A tyrosine on a helix near the target's C-terminus stood out at this binding site, offering a broad aromatic face and a hydroxyl able to form hydrogen bonds. The target was a PH domain-containing protein from rosids, possibly just one domain of it, and the binder was a nanobody. All structures and outcomes described here were computed, and none was tested experimentally.

Target sequence: MSMSNALDFVSKGGELLKRTRKGALHWKQVSFNVNSNFQVVAKLKSKHVAGTFTKKKKCVVTGVHHDIPVWNGREKEDGGEKAYFGIITTDRVVEFECQSKGDMQMWTEGIQQMLNYCSNMI

Starting nanobody: QVQLVESGGGLVQPGGSLRLSCVASGFTSDVYAMNWFRQAPGKEREFVAGVLTGLGKTYYADSVKGRFTVSRDDAKNTVYLQMNSLKPEDTGVYYCKRGELRGNFVLWGQGTQVTVSS

Residues are numbered sequentially along each chain, not by an antibody scheme. The tyrosine, Tyr117, shared its helical stretch with Gln113, Asn116, Asn120 and Met121. The site also took in the target's Leu7, on an N-terminal helix, and its strand residues Asn33, Val34 and Phe38. Each variant was made from, and compared with, the best design so far, called the parent sequence.

## Variant 1: L101S

In the nanobody's CDR3 loop, Leu101 packed against the target's Gln113, Asn116 and Tyr117, while its backbone hydrogen-bonded to Asn116. With serine there, the nanobody was predicted to bind worse. No reliable pose emerged, so new contacts could not be read. Serine probably left too little nonpolar surface to cover this part of the helix.

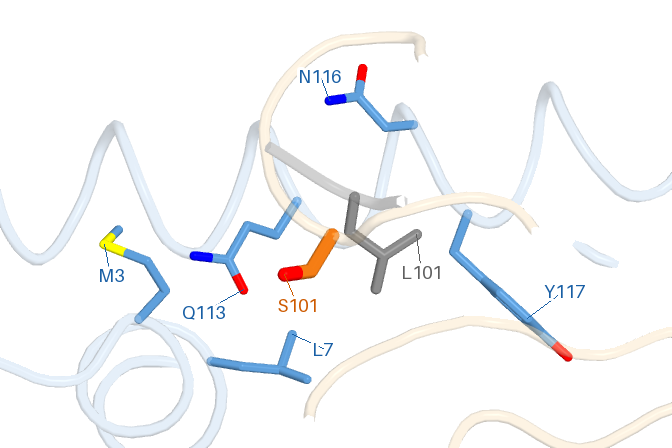
L101S is shown with the target's Gln113, Asn116 and Tyr117, with the old side chain in gray, the new one in orange and target residues in blue. Here and below, any dashes link polar atoms that lie close in one sampled model; the text goes by what most predictions agree on, which may be fewer bonds.

## Variant 2: L101Y

Tyrosine was next to replace Leu101 against Gln113, Asn116 and Tyr117. This variant was expected to be a weaker binder, and its placement on the target was uncertain. A larger side chain was evidently not enough, perhaps because a flat, rigid ring could not settle where branched leucine had.

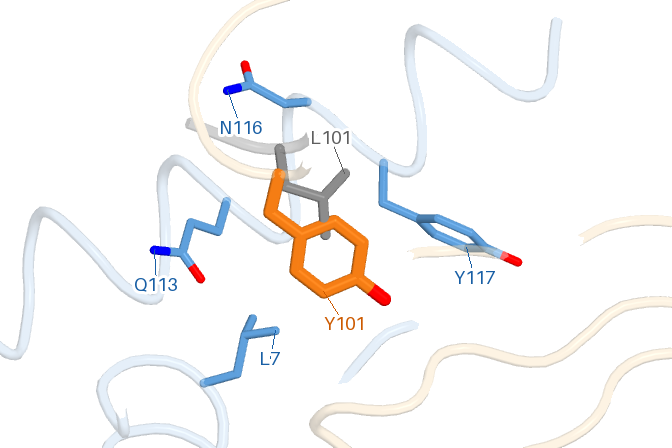
L101Y is shown near the target's Leu7, Gln113, Asn116 and Tyr117.

## Variant 3: D30S/K97Y

The nanobody's Asp30, in CDR1, only grazed the target's Ser4, whereas Lys97, in CDR3, hydrogen-bonded to the backbone of the target's Asn120. Mutated together, they gave a variant predicted to bind worse, with no dependable pose. Losing the lysine's bond was a plausible cause, but neither mutation was tried alone.

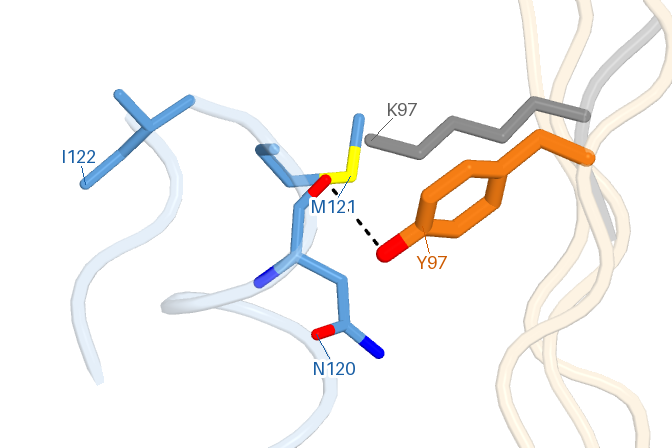
The K97Y mutation is shown beside the target's Asn120, Met121 and Ile122.

## Variant 4: L101W

Tryptophan, the largest side chain, took over Leu101's place on the target helix. The prediction was for weaker binding, and the complex could not be modelled with confidence. As with tyrosine, the ring may have crowded the helix or disturbed the backbone hydrogen bond to the target's Asn116.

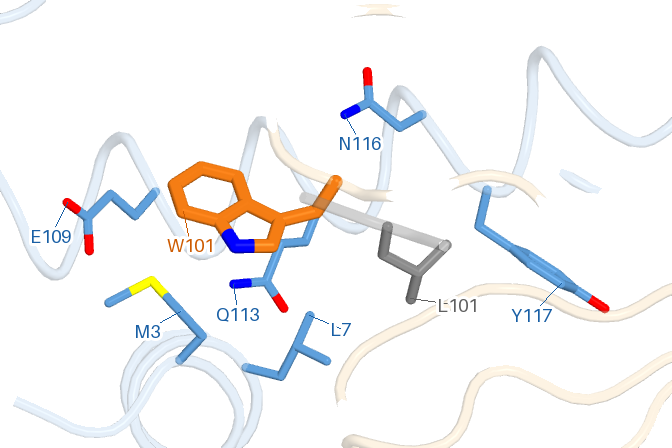
L101W is shown with target residues including Glu109, Gln113, Asn116 and Tyr117.

## Variant 5: L101N

Asparagine is close in size to Leu101, which lay against the target's Gln113, Asn116 and Tyr117, but it ends in a polar amide. The variant was predicted to bind far worse, and no trustworthy pose was found. Size alone therefore seemed insufficient. Even among polar target residues, the position probably needed a hydrophobic group to lie against their carbon atoms.

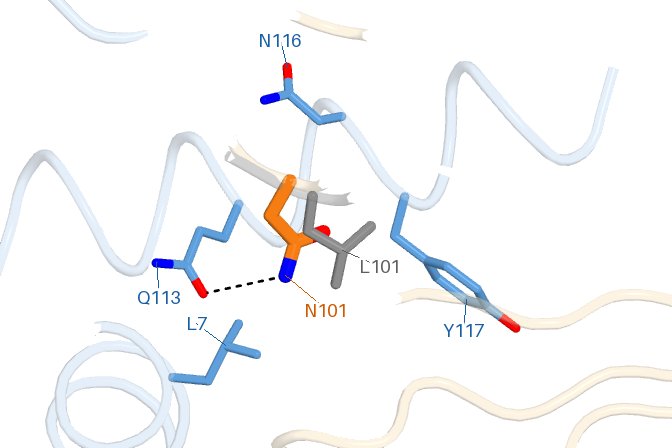
L101N is shown against the target's Leu7, Gln113, Asn116 and Tyr117.

## Variant 6: A33V

The methyl group of Ala33, in the nanobody's CDR1, rested on the target's Tyr117. Valine made the nanobody a much weaker binder in the prediction, and left its position unresolved. The likely reason was limited room, since valine branches right next to the backbone and could have pushed the tyrosine away.

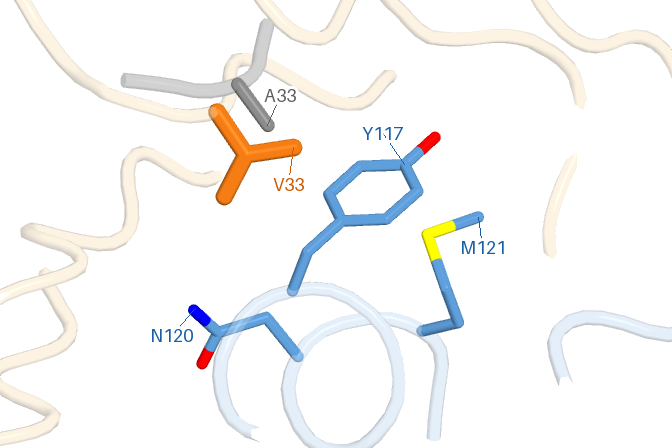
A33V is shown next to the target's Tyr117, Asn120 and Met121.

## Variant 7: K57L

Lys57, in CDR2, hydrogen-bonded to the backbone of the target's Val34. Its leucine replacement was predicted to bind worse. Without a credible pose the reason remained an inference, but leucine's side chain cannot form hydrogen bonds and may have left the target's strand without a polar partner here.

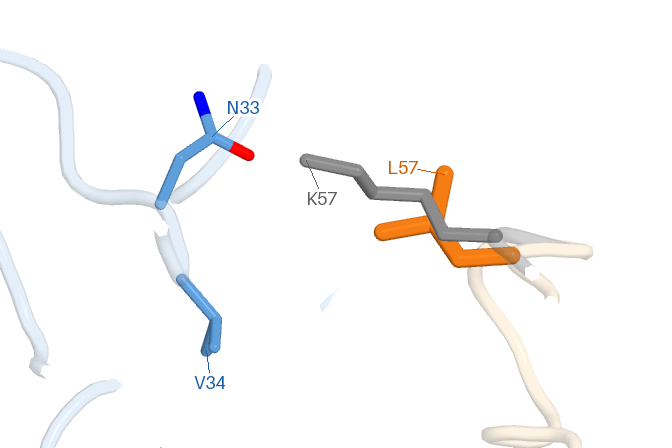
K57L is shown by the target's Asn33 and Val34.

## Variant 8: A33S

Here the nanobody's Ala33, which packed on the target's Tyr117, gained a hydroxyl. The variant was expected to be a stronger binder, and it became the parent sequence. Ser33 still packed on Tyr117, and the nanobody's Asn104 now packed on the target's Asn116. Serine was presumably small enough to fit where valine was not, although its own contacts did not explain the advantage over alanine.

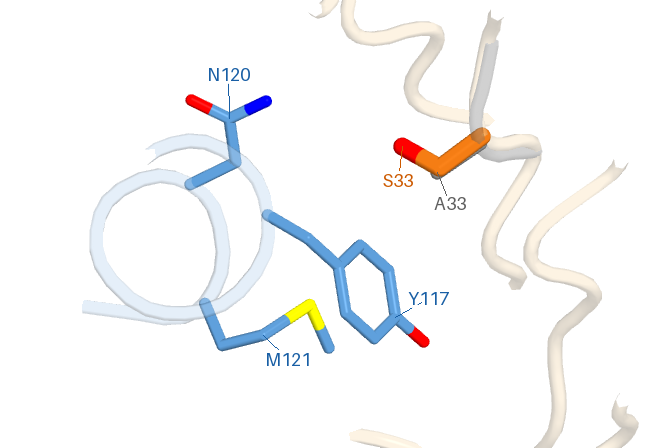
A33S is shown with the target's Tyr117, Asn120 and Met121.

## Variant 9: K57N

In the new parent sequence, the nanobody's Lys57 hydrogen-bonded to both the target's Asn33 and the backbone of its Val34. Asparagine left predicted binding about the same and was not carried forward. Asn57 kept the bond to Asn33 but not to Val34, while the nanobody's Val31 gained packing on the target's Gln113. Set beside the leucine result, this suggested that hydrogen bonding mattered more here than positive charge.

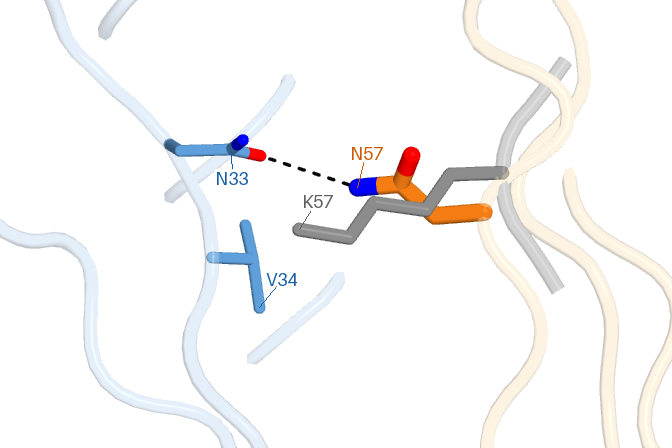
K57N is shown facing the target's Asn33 and Val34.

## Variant 10: G54W

Gly54, in CDR2, made only glancing contact with the target's Leu7 and Asp8. With tryptophan in its place, the nanobody was predicted to bind far worse and could not be positioned reliably. There may have been no room for the ring, or the loop may have needed a backbone shape that glycine adopts most easily.

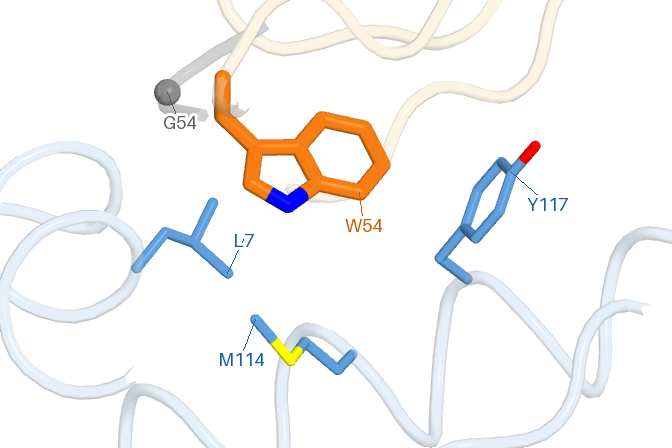
G54W is shown near the target's Leu7, Met114 and Tyr117.

## Variant 11: Y59G

Tyr59, in CDR2, packed on the target's Val34, Phe38 and Tyr117 and hydrogen-bonded to the Val34 backbone. Removing its side chain gave what was expected to be a much weaker binder. Gly59 made no lasting contact with the target. The nanobody also lost the hydrogen bonds from its Asn35 to the target's Tyr117 and from its Lys57 to the target's Asn33. By bridging strand and helix, the ring had probably steadied the surrounding interface too.

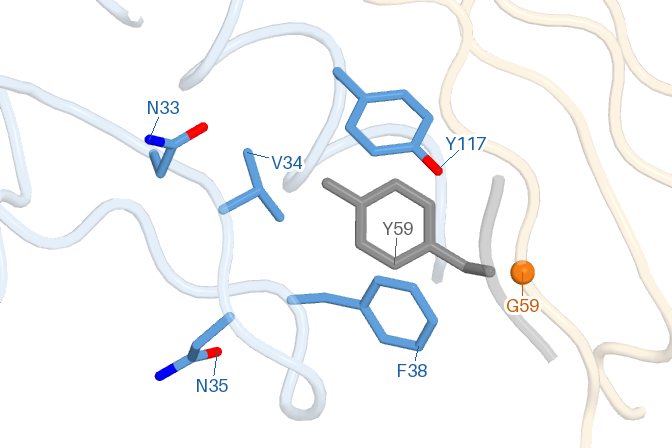
Y59G is shown with the target's Asn33, Val34, Asn35, Phe38 and Tyr117.

## Variant 12: Y59G/R102Y

The same removal of Tyr59's contacts was paired with a mutation of Arg102, a CDR3 residue that brushed the target's Met3, Ser4, Glu109, Gln113 and Asn116. Predicted binding was far worse, with no convincing pose. Y59G alone had been enough for a large loss, so the pair showed little about R102Y beyond its failure to compensate.

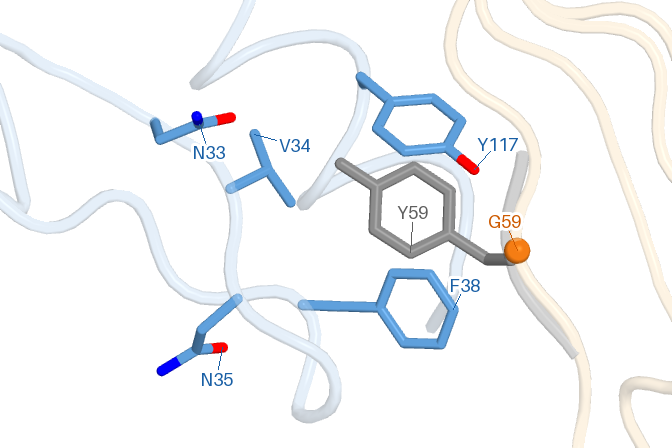
Y59G is shown by the target's Val34, Phe38 and Tyr117, with the variant laid onto the earlier design's pose.

## Variant 13: L101R

Arginine put a long, charged side chain in place of Leu101, which still packed on the target's Gln113, Asn116 and Tyr117. This variant was predicted to bind much worse, and how it would dock was unclear. Burying a charge here was probably costly. Small, polar, aromatic and charged replacements had now all fallen short, which pointed to a need for both leucine's shape and its hydrophobicity.

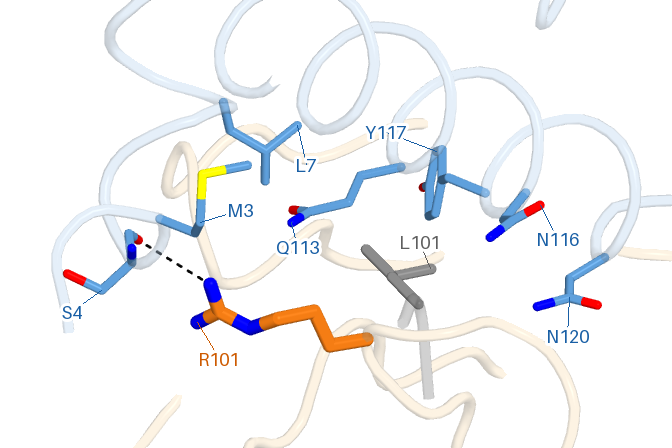
L101R is shown among target residues including Gln113, Asn116, Tyr117 and Asn120.

## Variant 14: L52I

Leu52, in CDR2, packed on the target's Leu7 and Tyr117. Its isomer isoleucine was expected to bind about equally well, and the parent sequence was kept. Ile52 held on to Tyr117 but no longer packed on Leu7, suggesting that the position tolerated some change in aliphatic shape.

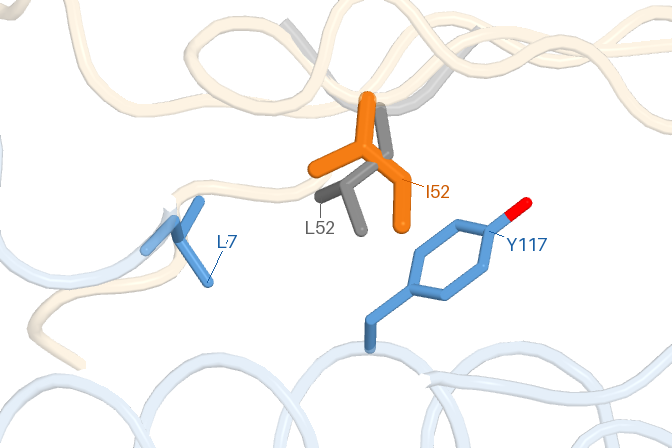
L52I is shown with the target's Leu7 and Tyr117.

## Variant 15: V106T

The nanobody's Val106, in CDR3, lay against the target's Asn120. Threonine made essentially no difference to predicted binding and was not retained. Thr106 packed on the same residue, probably because it has nearly the same shape as valine, and its hydroxyl brought no evident benefit.

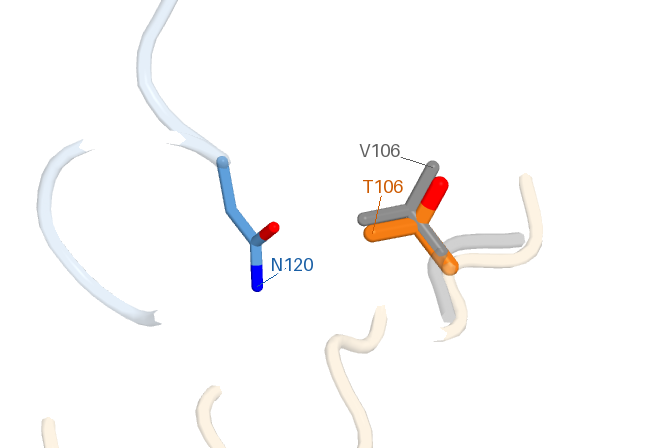
V106T is shown beside the target's Asn120.

## Variant 16: G99I

Gly99, in CDR3, scarcely reached the target's Asn120. With isoleucine there, the nanobody was predicted to bind better, and this variant became the parent sequence. Ile99 packed on the target's Tyr117 and Asn120, and the nanobody's Asn104 gained a hydrogen bond to Asn120. The new side chain probably filled vacant space over the helix, and it may also have stiffened the loop.

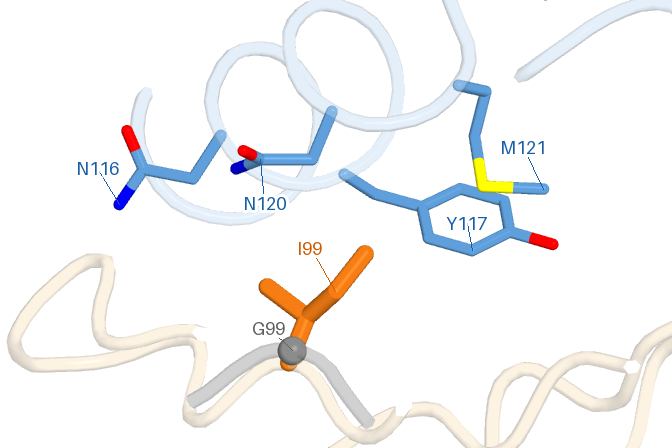
G99I is shown against the target's Asn116, Tyr117, Asn120 and Met121.

## Variant 17: R102V/G103L

In this parent sequence, the nanobody's Arg102 hydrogen-bonded to the backbone of the target's Met3, while Gly103 had no consistent target contact. The double mutant was expected to be a stronger binder and was adopted. Val102 only skimmed the target's Gln113 and Asn116, and Leu103 still made no stable contact, but the nanobody's Asn104 gained a hydrogen bond to Asn116. The benefit may have been indirect, through the shape of CDR3, and could not be assigned to either mutation alone.

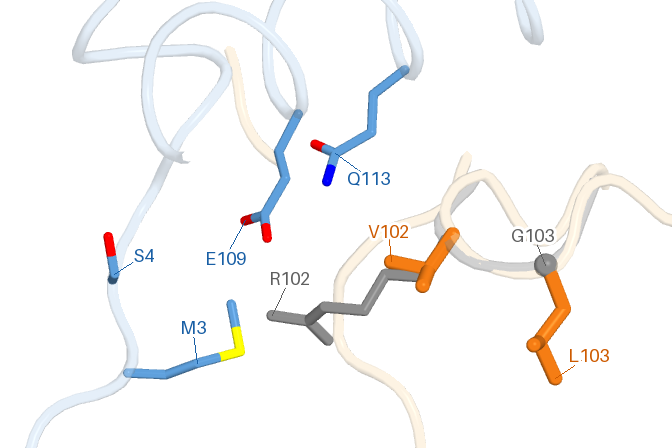
R102V/G103L is shown near the target's Met3, Ser4, Glu109 and Gln113.

## The final design

The best design overall carried A33S/G99I/R102V/G103L. It was predicted to bind far better than the starting nanobody, and its interface was modelled with confidence.

Final nanobody: QVQLVESGGGLVQPGGSLRLSCVASGFTSDVYSMNWFRQAPGKEREFVAGVLTGLGKTYYADSVKGRFTVSRDDAKNTVYLQMNSLKPEDTGVYYCKRIELVLNFVLWGQGTQVTVSS

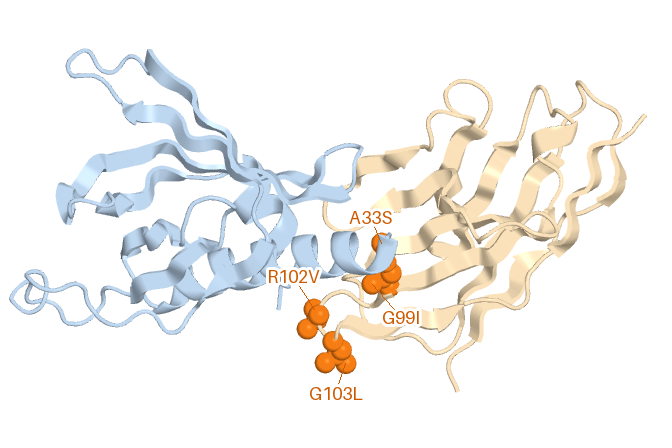
The whole final complex is shown with the target in pale blue, the nanobody in pale orange and the side chains that differ from the start as orange spheres.

## What the predictions favored

The predictions favored a binder that closely surrounded the target's Tyr117. On the nanobody, that meant leucine at 101, isoleucine rather than glycine at 99, leucine or isoleucine at 52, and a small residue at 33, preferably serine. Tyr59 linked this patch to the target's Val34 and Phe38, with a hydrogen-bonding side chain, lysine or asparagine, nearby at 57.

In the final model, the nanobody's Asn35 hydrogen-bonded to Tyr117, its Lys97 to the Asn120 backbone, and its Asn104 to Asn116 and Asn120. Its Phe37 and Phe47 covered the target's Met121, and its Leu55 packed on Leu7. None of these nanobody residues was mutated alone, so their individual worth remained uncertain. Valine and leucine were favored as a pair at nanobody positions 102 and 103, and 106 accepted valine or threonine.

The predictions argued against polar, charged or aromatic replacements for the nanobody's Leu101, branched bulk at 33, tryptophan at 54, a nonpolar side chain at 57, and removal of the Tyr59 side chain.